Researcher: The target is an antibiotic biosynthesis monooxygenase from a Rhodospirillaceae bacterium, possibly just one domain, and the binder is a nanobody.

Target: MQAAIATLTAKEGAVDDLLAVGQEMAAAVNANEPGCLSYEVFKGEEANTIVFVERYENEAATEAHRNSDHFKTIGARMGPFMAARPAVLRLSDE

Starting nanobody: QVQLQESGGGSVQAGGSLRLSCVASGSNFNLVGSDWYRQAPGKQRELVAGITKDIMTFYGDFVKGRFTISRDNAKNTVYLQMDSLKPEDTAVYYCAAPDTDSRGPEDIYWGHGTQVTVSS

Folding the sequences together gives this model.
Amino acid sequence: MQAAIATLTAKEGAVDDLLAVGQEMAAAVNANEPGCLSYEVFKGEEANTIVFVERYENEAATEAHRNSDHFKTIGARMGPFMAARPAVLRLSDE
Amino acid sequence: QVQLQESGGGSVQAGGSLRLSCVASGSNFNLVGSDWYRQAPGKQRELVAGITKDIMTFYGDFVKGRFTISRDNAKNTVYLQMDSLKPEDTAVYYCAAPDTDSRGPEDIYWGHGTQVTVSS
């Protein structure tokens, strides 16, 4: 099992817009990725942050997420709202 | 052992253009995602632009459409096209890339920087 915790920092005044796109991503992942065990987005405790909590069956499922059309399309819509490079913590039970 | 090398800096008049390059060398490191930062004397280092492994781009607010980040995977190079340069853009520009071997919060490799000077 693999997991990721991705923290995105929004530009001033853009956190709700970034969250809305993140919610669209979560919906697309849950509808289209059978190898994704859970995919959830939250507002972070730090100002202007959102946090994705992601869990995948295995490495192949993680790669399927990163290669999906919805990840690329919806992901590109996050860019205008982002103030920094995403901080990604990658986890494995192996 | 990863080394990032910036190039393409120099002096230009206001309204001019420069193209910065960042190349990884000295290892099998793939420069698949990187950022440009800048630091003027007495100022904090600030984000100019970033590009992720998945070609997502993001820019500092001051860029206002004047700069474009892009990547050429065949050359293991990330570019920053800077147009409509202003004197306020005068700074040392740094290439930064995440450590691809990290299993926790990503560490960052930094280049040595390239000077950009814009005259009024």

Where do they meet?

Modeller: On a surface of helix, loop and strand, where the target's K11, R66, R85 and R90 supply positive charge and F71 and M82 offer nonpolar patches. All structures and outcomes here are computed predictions, not measurements. Numbering is sequential along each chain, with no antibody scheme.

Researcher: Mutations are always in the nanobody, and the reference is the best design so far. What does I55V+D101Y+G104S do to the starting one?

Modeller: I55 in CDR2 and D101 in CDR3 have no stable contacts, and G104 grazes the target's L89. Predicted affinity increases, so this variant becomes the reference. None of the new residues touches the target consistently, leaving the gain unexplained.

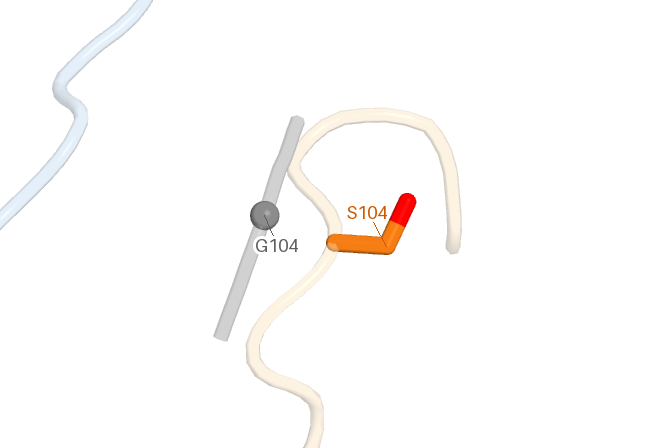
G104S with the old binder overlaid and no target residue near enough to draw; close-ups show old side chains gray, new ones orange and target residues blue. Each close-up shows one of several predicted models, with close polar atoms joined by dashes; the text goes by what most predictions agree on, which may be fewer bonds.

Researcher: And G33S+K53A+D54G?

Modeller: G33 in CDR1 brushes the target's R85. In CDR2, K53 lies against the like-charged target R66, while D54 forms a salt bridge with R66 and rests on F71. The variant comes out behind in the prediction. S33 still brushes R85, but A53 and G54 lose their contacts, probably loosening the hold on the helical region.

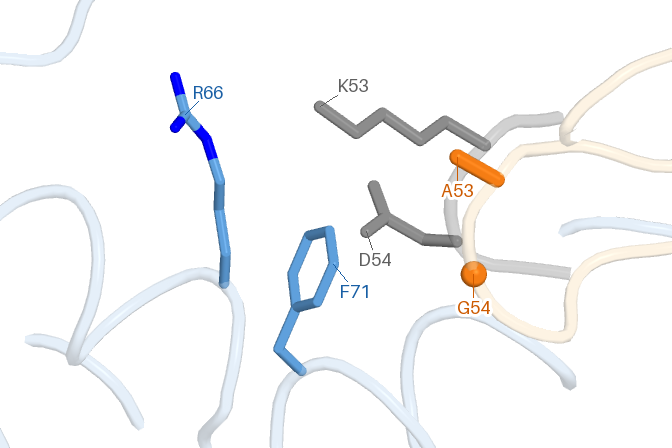
D54G and K53A beside target R66 and F71.

Researcher: What about F58Y+Y59F, also in CDR2?

Modeller: F58 lies across the target's G79, M82, A84 and R85, and Y59 makes a backbone hydrogen bond to K11. Predicted affinity is essentially unchanged, and the reference stays. Y58 keeps the packing and adds a hydrogen bond to R85's backbone, while F59 keeps the K11 bond. The rings seem to matter more than the hydroxyls.

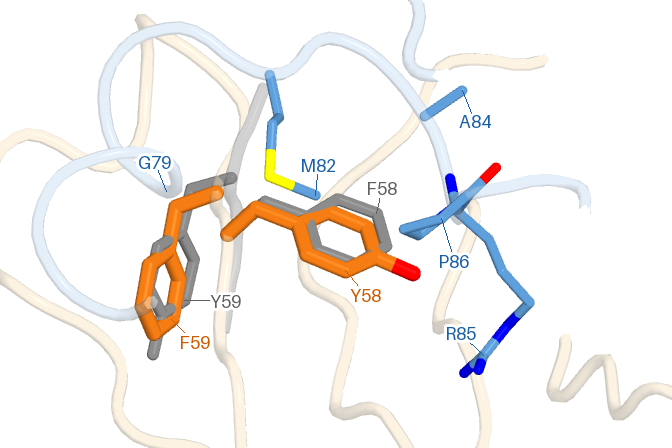
F58Y and Y59F with target G79, M82, A84, R85 and P86.

Researcher: Suppose Y59F comes with D54S.

Modeller: D54S+Y59F changes the residues contacting target R66, F71 and K11. It is less likely to bind, by the model. S54 still reaches F71, but the salt bridge goes, as does K53's packing against R66. Since Y59F was tolerated before, losing the aspartate is the likelier cause.

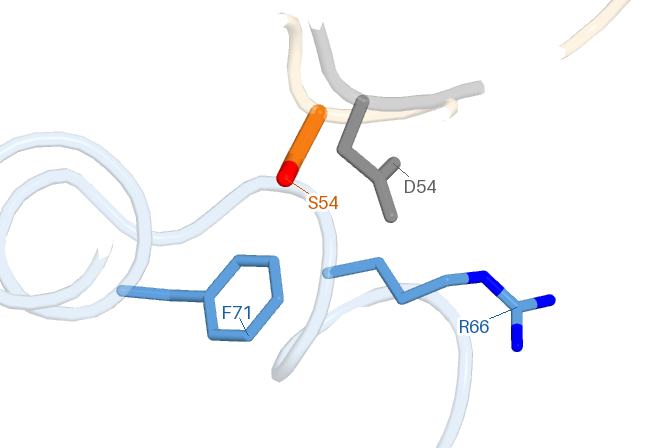
D54S near target R66 and F71.

Researcher: How does D54L+Y59V fare?

Modeller: It replaces the same salt-bridging aspartate and K11-bonded tyrosine. Predicted affinity falls steeply, and the nanobody cannot be placed reliably. Leucine cannot pair with a charge and valine lacks the ring, so either could contribute.

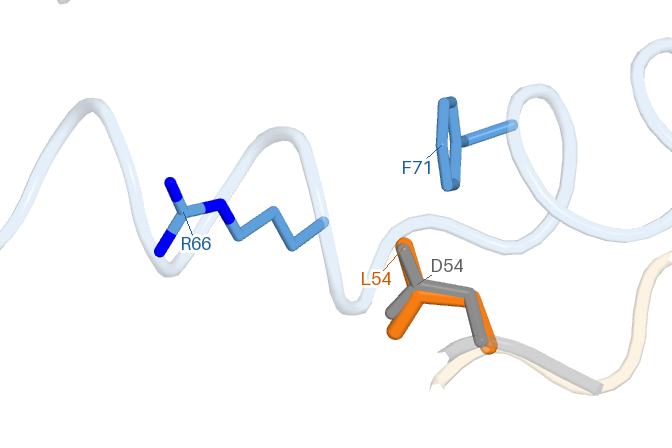
D54L with target R66 and F71.

Researcher: What happens with S34D+I51S+D54G?

Modeller: S34 in CDR1 and I51 in CDR2 each make a backbone hydrogen bond to the target's R85, and D54 pairs with R66. Predicted affinity decreases. S51 keeps its bond, but D34 only skims R85, G54 touches nothing steadily, and K53 leaves R66. V55 gains target F71 and K72, and M56 gains F71, apparently too little to compensate.

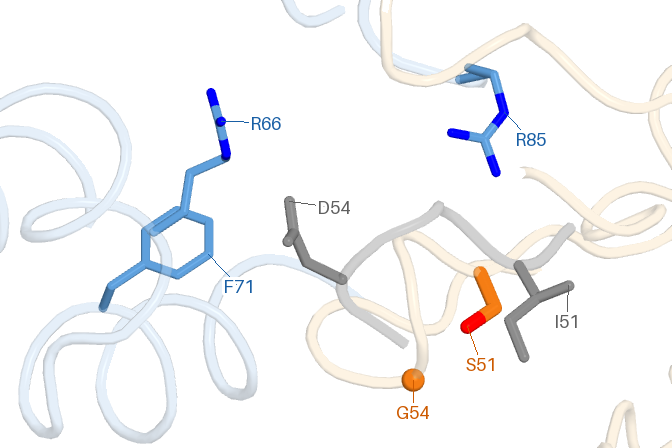
I51S and D54G with target R66, F71 and R85.

Researcher: And G33S+S34N+F58Y?

Modeller: All three original residues meet the target's R85, G33 only faintly. This variant comes out far behind in the prediction. N34 loses contact, Y58 bonds to R85's backbone but leaves G79, and K53's packing and D54's salt bridge with R66 disappear. F58Y was tolerated earlier, so I suspect the CDR1 mutations shift the pose.

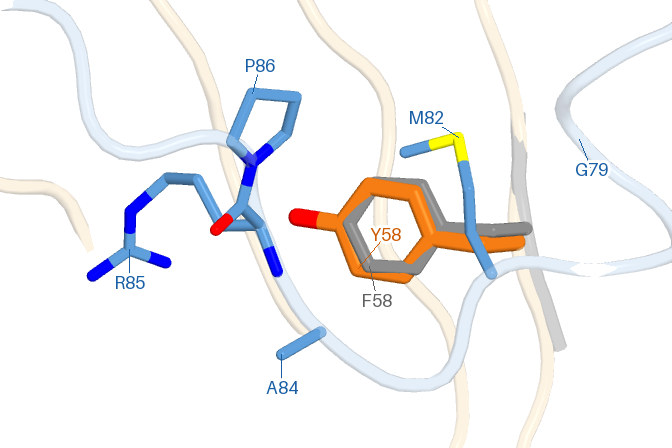
F58Y against target G79, M82, A84, R85 and P86.

Researcher: What does T57Y+Y59R do?

Modeller: T57 in CDR2 just reaches the target's G79, and Y59 bonds to K11. The variant is much less likely to bind, by the model, and has no dependable pose. Arginine near K11 may be repelled, or tyrosine may crowd position 57.

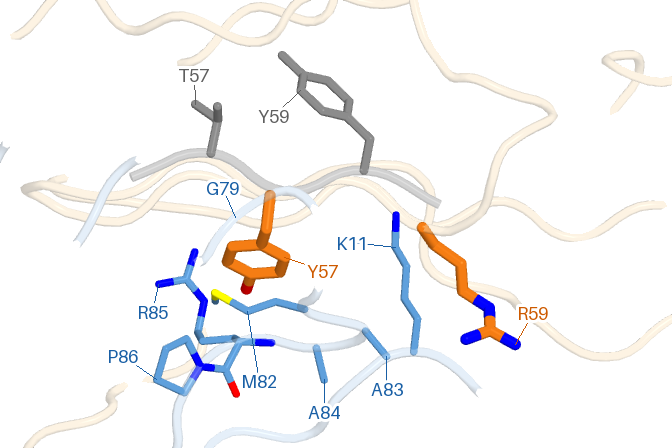
T57Y and Y59R overlaid on the reference pose, near target K11, G79 and M82 through P86.

Researcher: In CDR1, what about S34A+D35P?

Modeller: S34 bonds to the target's R85 through backbone, and D35 lies against that arginine in a salt bridge. Predicted affinity drops sharply, with no trustworthy placement. Proline removes both the charge and a backbone NH, which could dismantle the grip on R85.

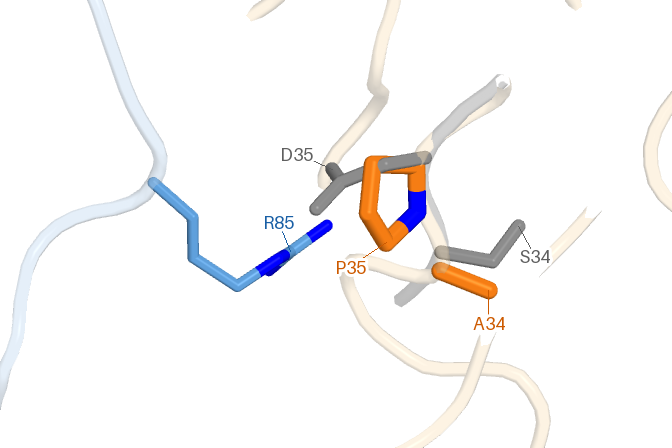
S34A and D35P overlaid on the reference pose, beside target R85.

Researcher: How about D54Y+P98D?

Modeller: D54 contacts target R66 and F71, while P98 in CDR3 grazes R85. Predicted affinity decreases greatly. Y54 packs against R66 and F71, K53 moves off R66, and D98 forms a salt bridge with R85. The new pairing may not repay the lost one, or removing proline may unsettle CDR3.

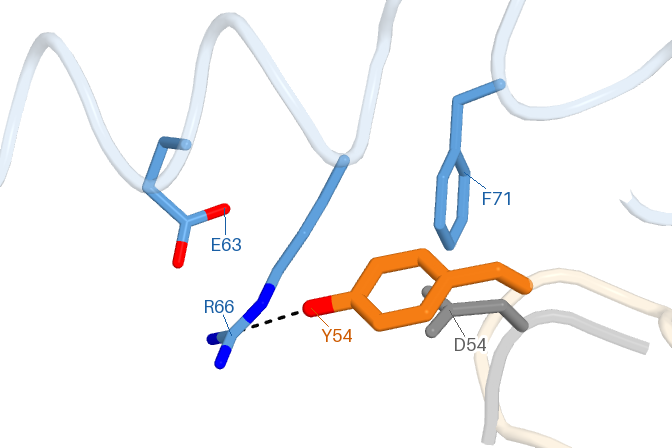
D54Y with target E63, R66 and F71.

Researcher: And D35W+I51Q+M56H?

Modeller: D35 and I51 hold the target's R85, and M56 in CDR2 nestles against G75 and M82. The variant lands far behind in the prediction, without a credible pose. It trades a charge partner for bulk and makes two nonpolar positions more polar, any of which could hurt.

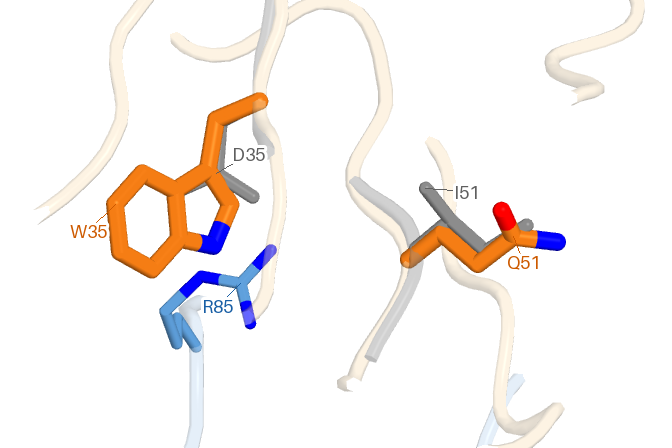
D35W and I51Q overlaid on the reference pose, beside target R85.

Researcher: What comes of K53S+M56I+T57I?

Modeller: K53 lies against target R66, M56 against G75 and M82, and T57 lightly against G79. It is about as likely to bind, by the model, so the reference stands. S53 loses contact, while I56 and I57 preserve their predecessors' contacts. The lysine looks dispensable, and isoleucine seems an adequate nonpolar substitute at 56.

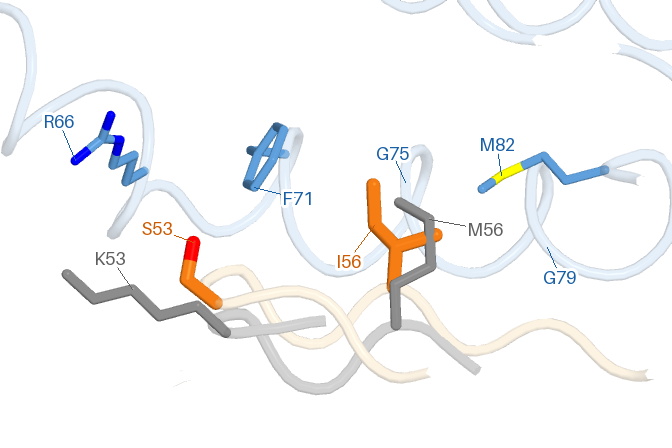
M56I and K53S with target R66, F71, G75, G79 and M82.

Researcher: What about S34W+D35E+M56H?

Modeller: S34 and D35 engage the target's R85, and M56 covers G75 and M82. Predicted affinity falls a long way, and the pose is uncertain. Glutamate keeps the charge, but its extra length, tryptophan's bulk or histidine's polarity could each spoil the fit.

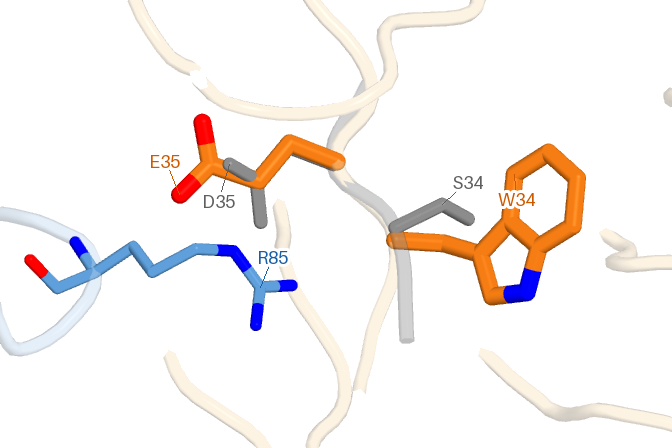
D35E and S34W overlaid on the reference pose, beside target R85.

Researcher: And S34G+M56F+F58P?

Modeller: S34 bonds to target R85, while M56 and F58 flank M82. By the model, this variant is far less likely to bind, and no convincing pose emerges. Proline at 58 removes a broad packing surface and constrains the backbone, a plausible cause, though it is not tested alone.

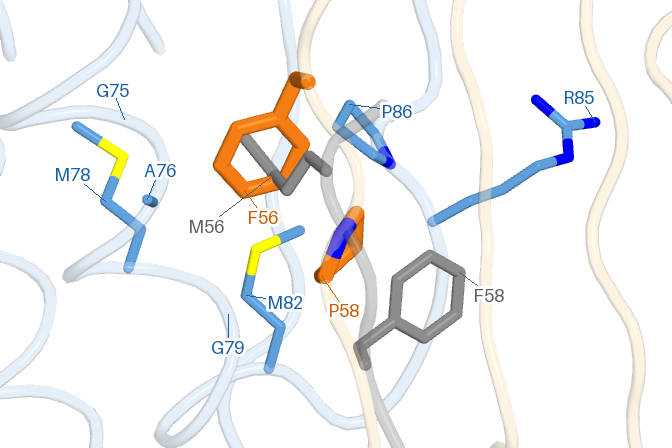
M56F and F58P with target G75, A76, M78, G79, M82, R85 and P86.

Researcher: How does T52F+K53R compare?

Modeller: T52 in CDR2 rests on the target's P86, and K53 on R66. Predicted affinity rises, and both mutations join the reference. F52 spans P86 and V88, R53 lies against F71, and V55 gains F71, K72 and G75. Broader packing probably outweighs the costs: R53 is near the like-charged R66 and R90, D54 loses R66 and F71, and F58 leaves G79. Neither mutation can be credited alone.

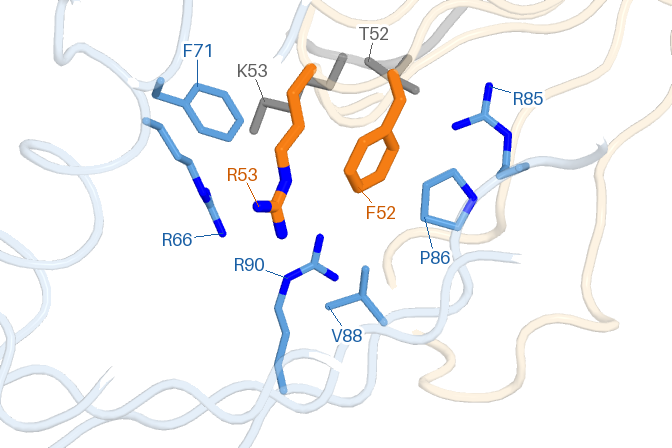
K53R and T52F with target R66, F71, R85, P86, V88 and R90.

Researcher: From there, what does V32K+T57Q+F58Q do?

Modeller: V32 in CDR1 has no stable contact, T57 skims target G79 and P80, and F58 covers M82, A84 and R85. Predicted affinity decreases sharply, with no reliable pose. Glutamine probably replaces the ring poorly, and lysine adds charge near an already positive site.

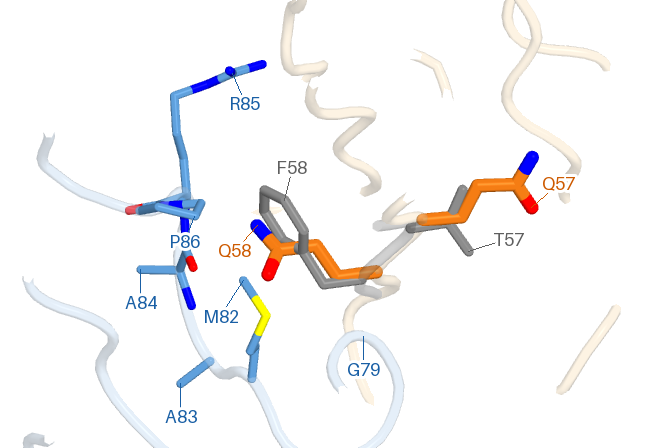
F58Q and T57Q with target G79 and M82 through P86.

Researcher: And M56T+F58I?

Modeller: M56 now packs against the target's F71, G75, M78 and M82, with F58 on the adjoining loop. The variant comes out well behind in the prediction and cannot be placed confidently. Both replacements are smaller and branch near the backbone, so they may leave this surface poorly covered.

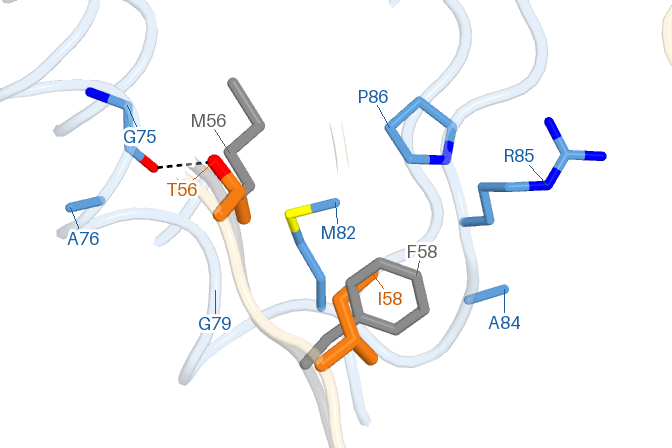
F58I and M56T with target G75, A76, G79, M82, A84, R85 and P86.

Researcher: What about G33T+S34E+R53S?

Modeller: In this reference G33 has no lasting contact, S34 grazes target R85, and R53 lies on F71 near R66 and R90. Predicted affinity falls. T33 packs against R85 and S53 keeps F71, but E34 finds no partner and I51 loses its backbone bond to R85. The CDR1 mutations may displace that arginine.

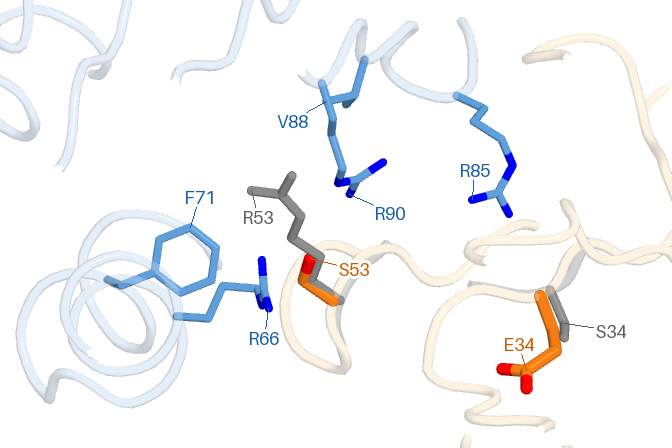
R53S and S34E with target R66, F71, R85, V88 and R90.

Researcher: Which design is best overall?

Modeller: The one carrying T52F+K53R+I55V+D101Y+G104S. Its predicted affinity is far above the start's, with moderate confidence in the interface.

Final nanobody: QVQLQESGGGSVQAGGSLRLSCVASGSNFNLVGSDWYRQAPGKQRELVAGIFRDVMTFYGDFVKGRFTISRDNAKNTVYLQMDSLKPEDTAVYYCAAPDTYSRSPEDIYWGHGTQVTVSS

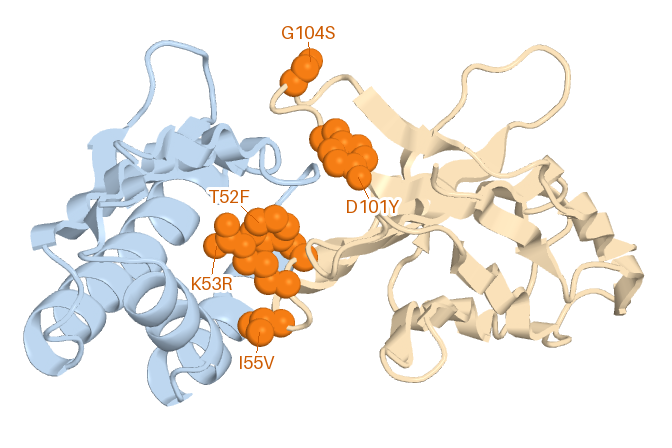
The final complex, with the target pale blue, the binder pale orange and side chains differing from the start as orange spheres.

Researcher: So what does this target want from a binder?

Modeller: The predictions favor broad, largely nonpolar packing from CDR2. That means an aromatic at 52 over target P86 and V88, arginine at 53 and valine at 55 against F71, methionine or perhaps isoleucine at 56 against G75 and M82, and an aromatic at 58 over M82, A84 and R85.

Around that, they favor the binder's D35 and I51 backbone holding target R85, and an aromatic at 59 with D61 beside K11. In CDR3, R103 meets target L89 and the R90 backbone, and P105 rests on A87, though neither is varied.

They also favor keeping S34 and D54, even though D54's salt bridge is absent from the final pose. Avoid proline or bulk at 35, polar residues at 56 and non-aromatic ones at 58 or 59. Each of these warnings is an inference from mutations made in combination.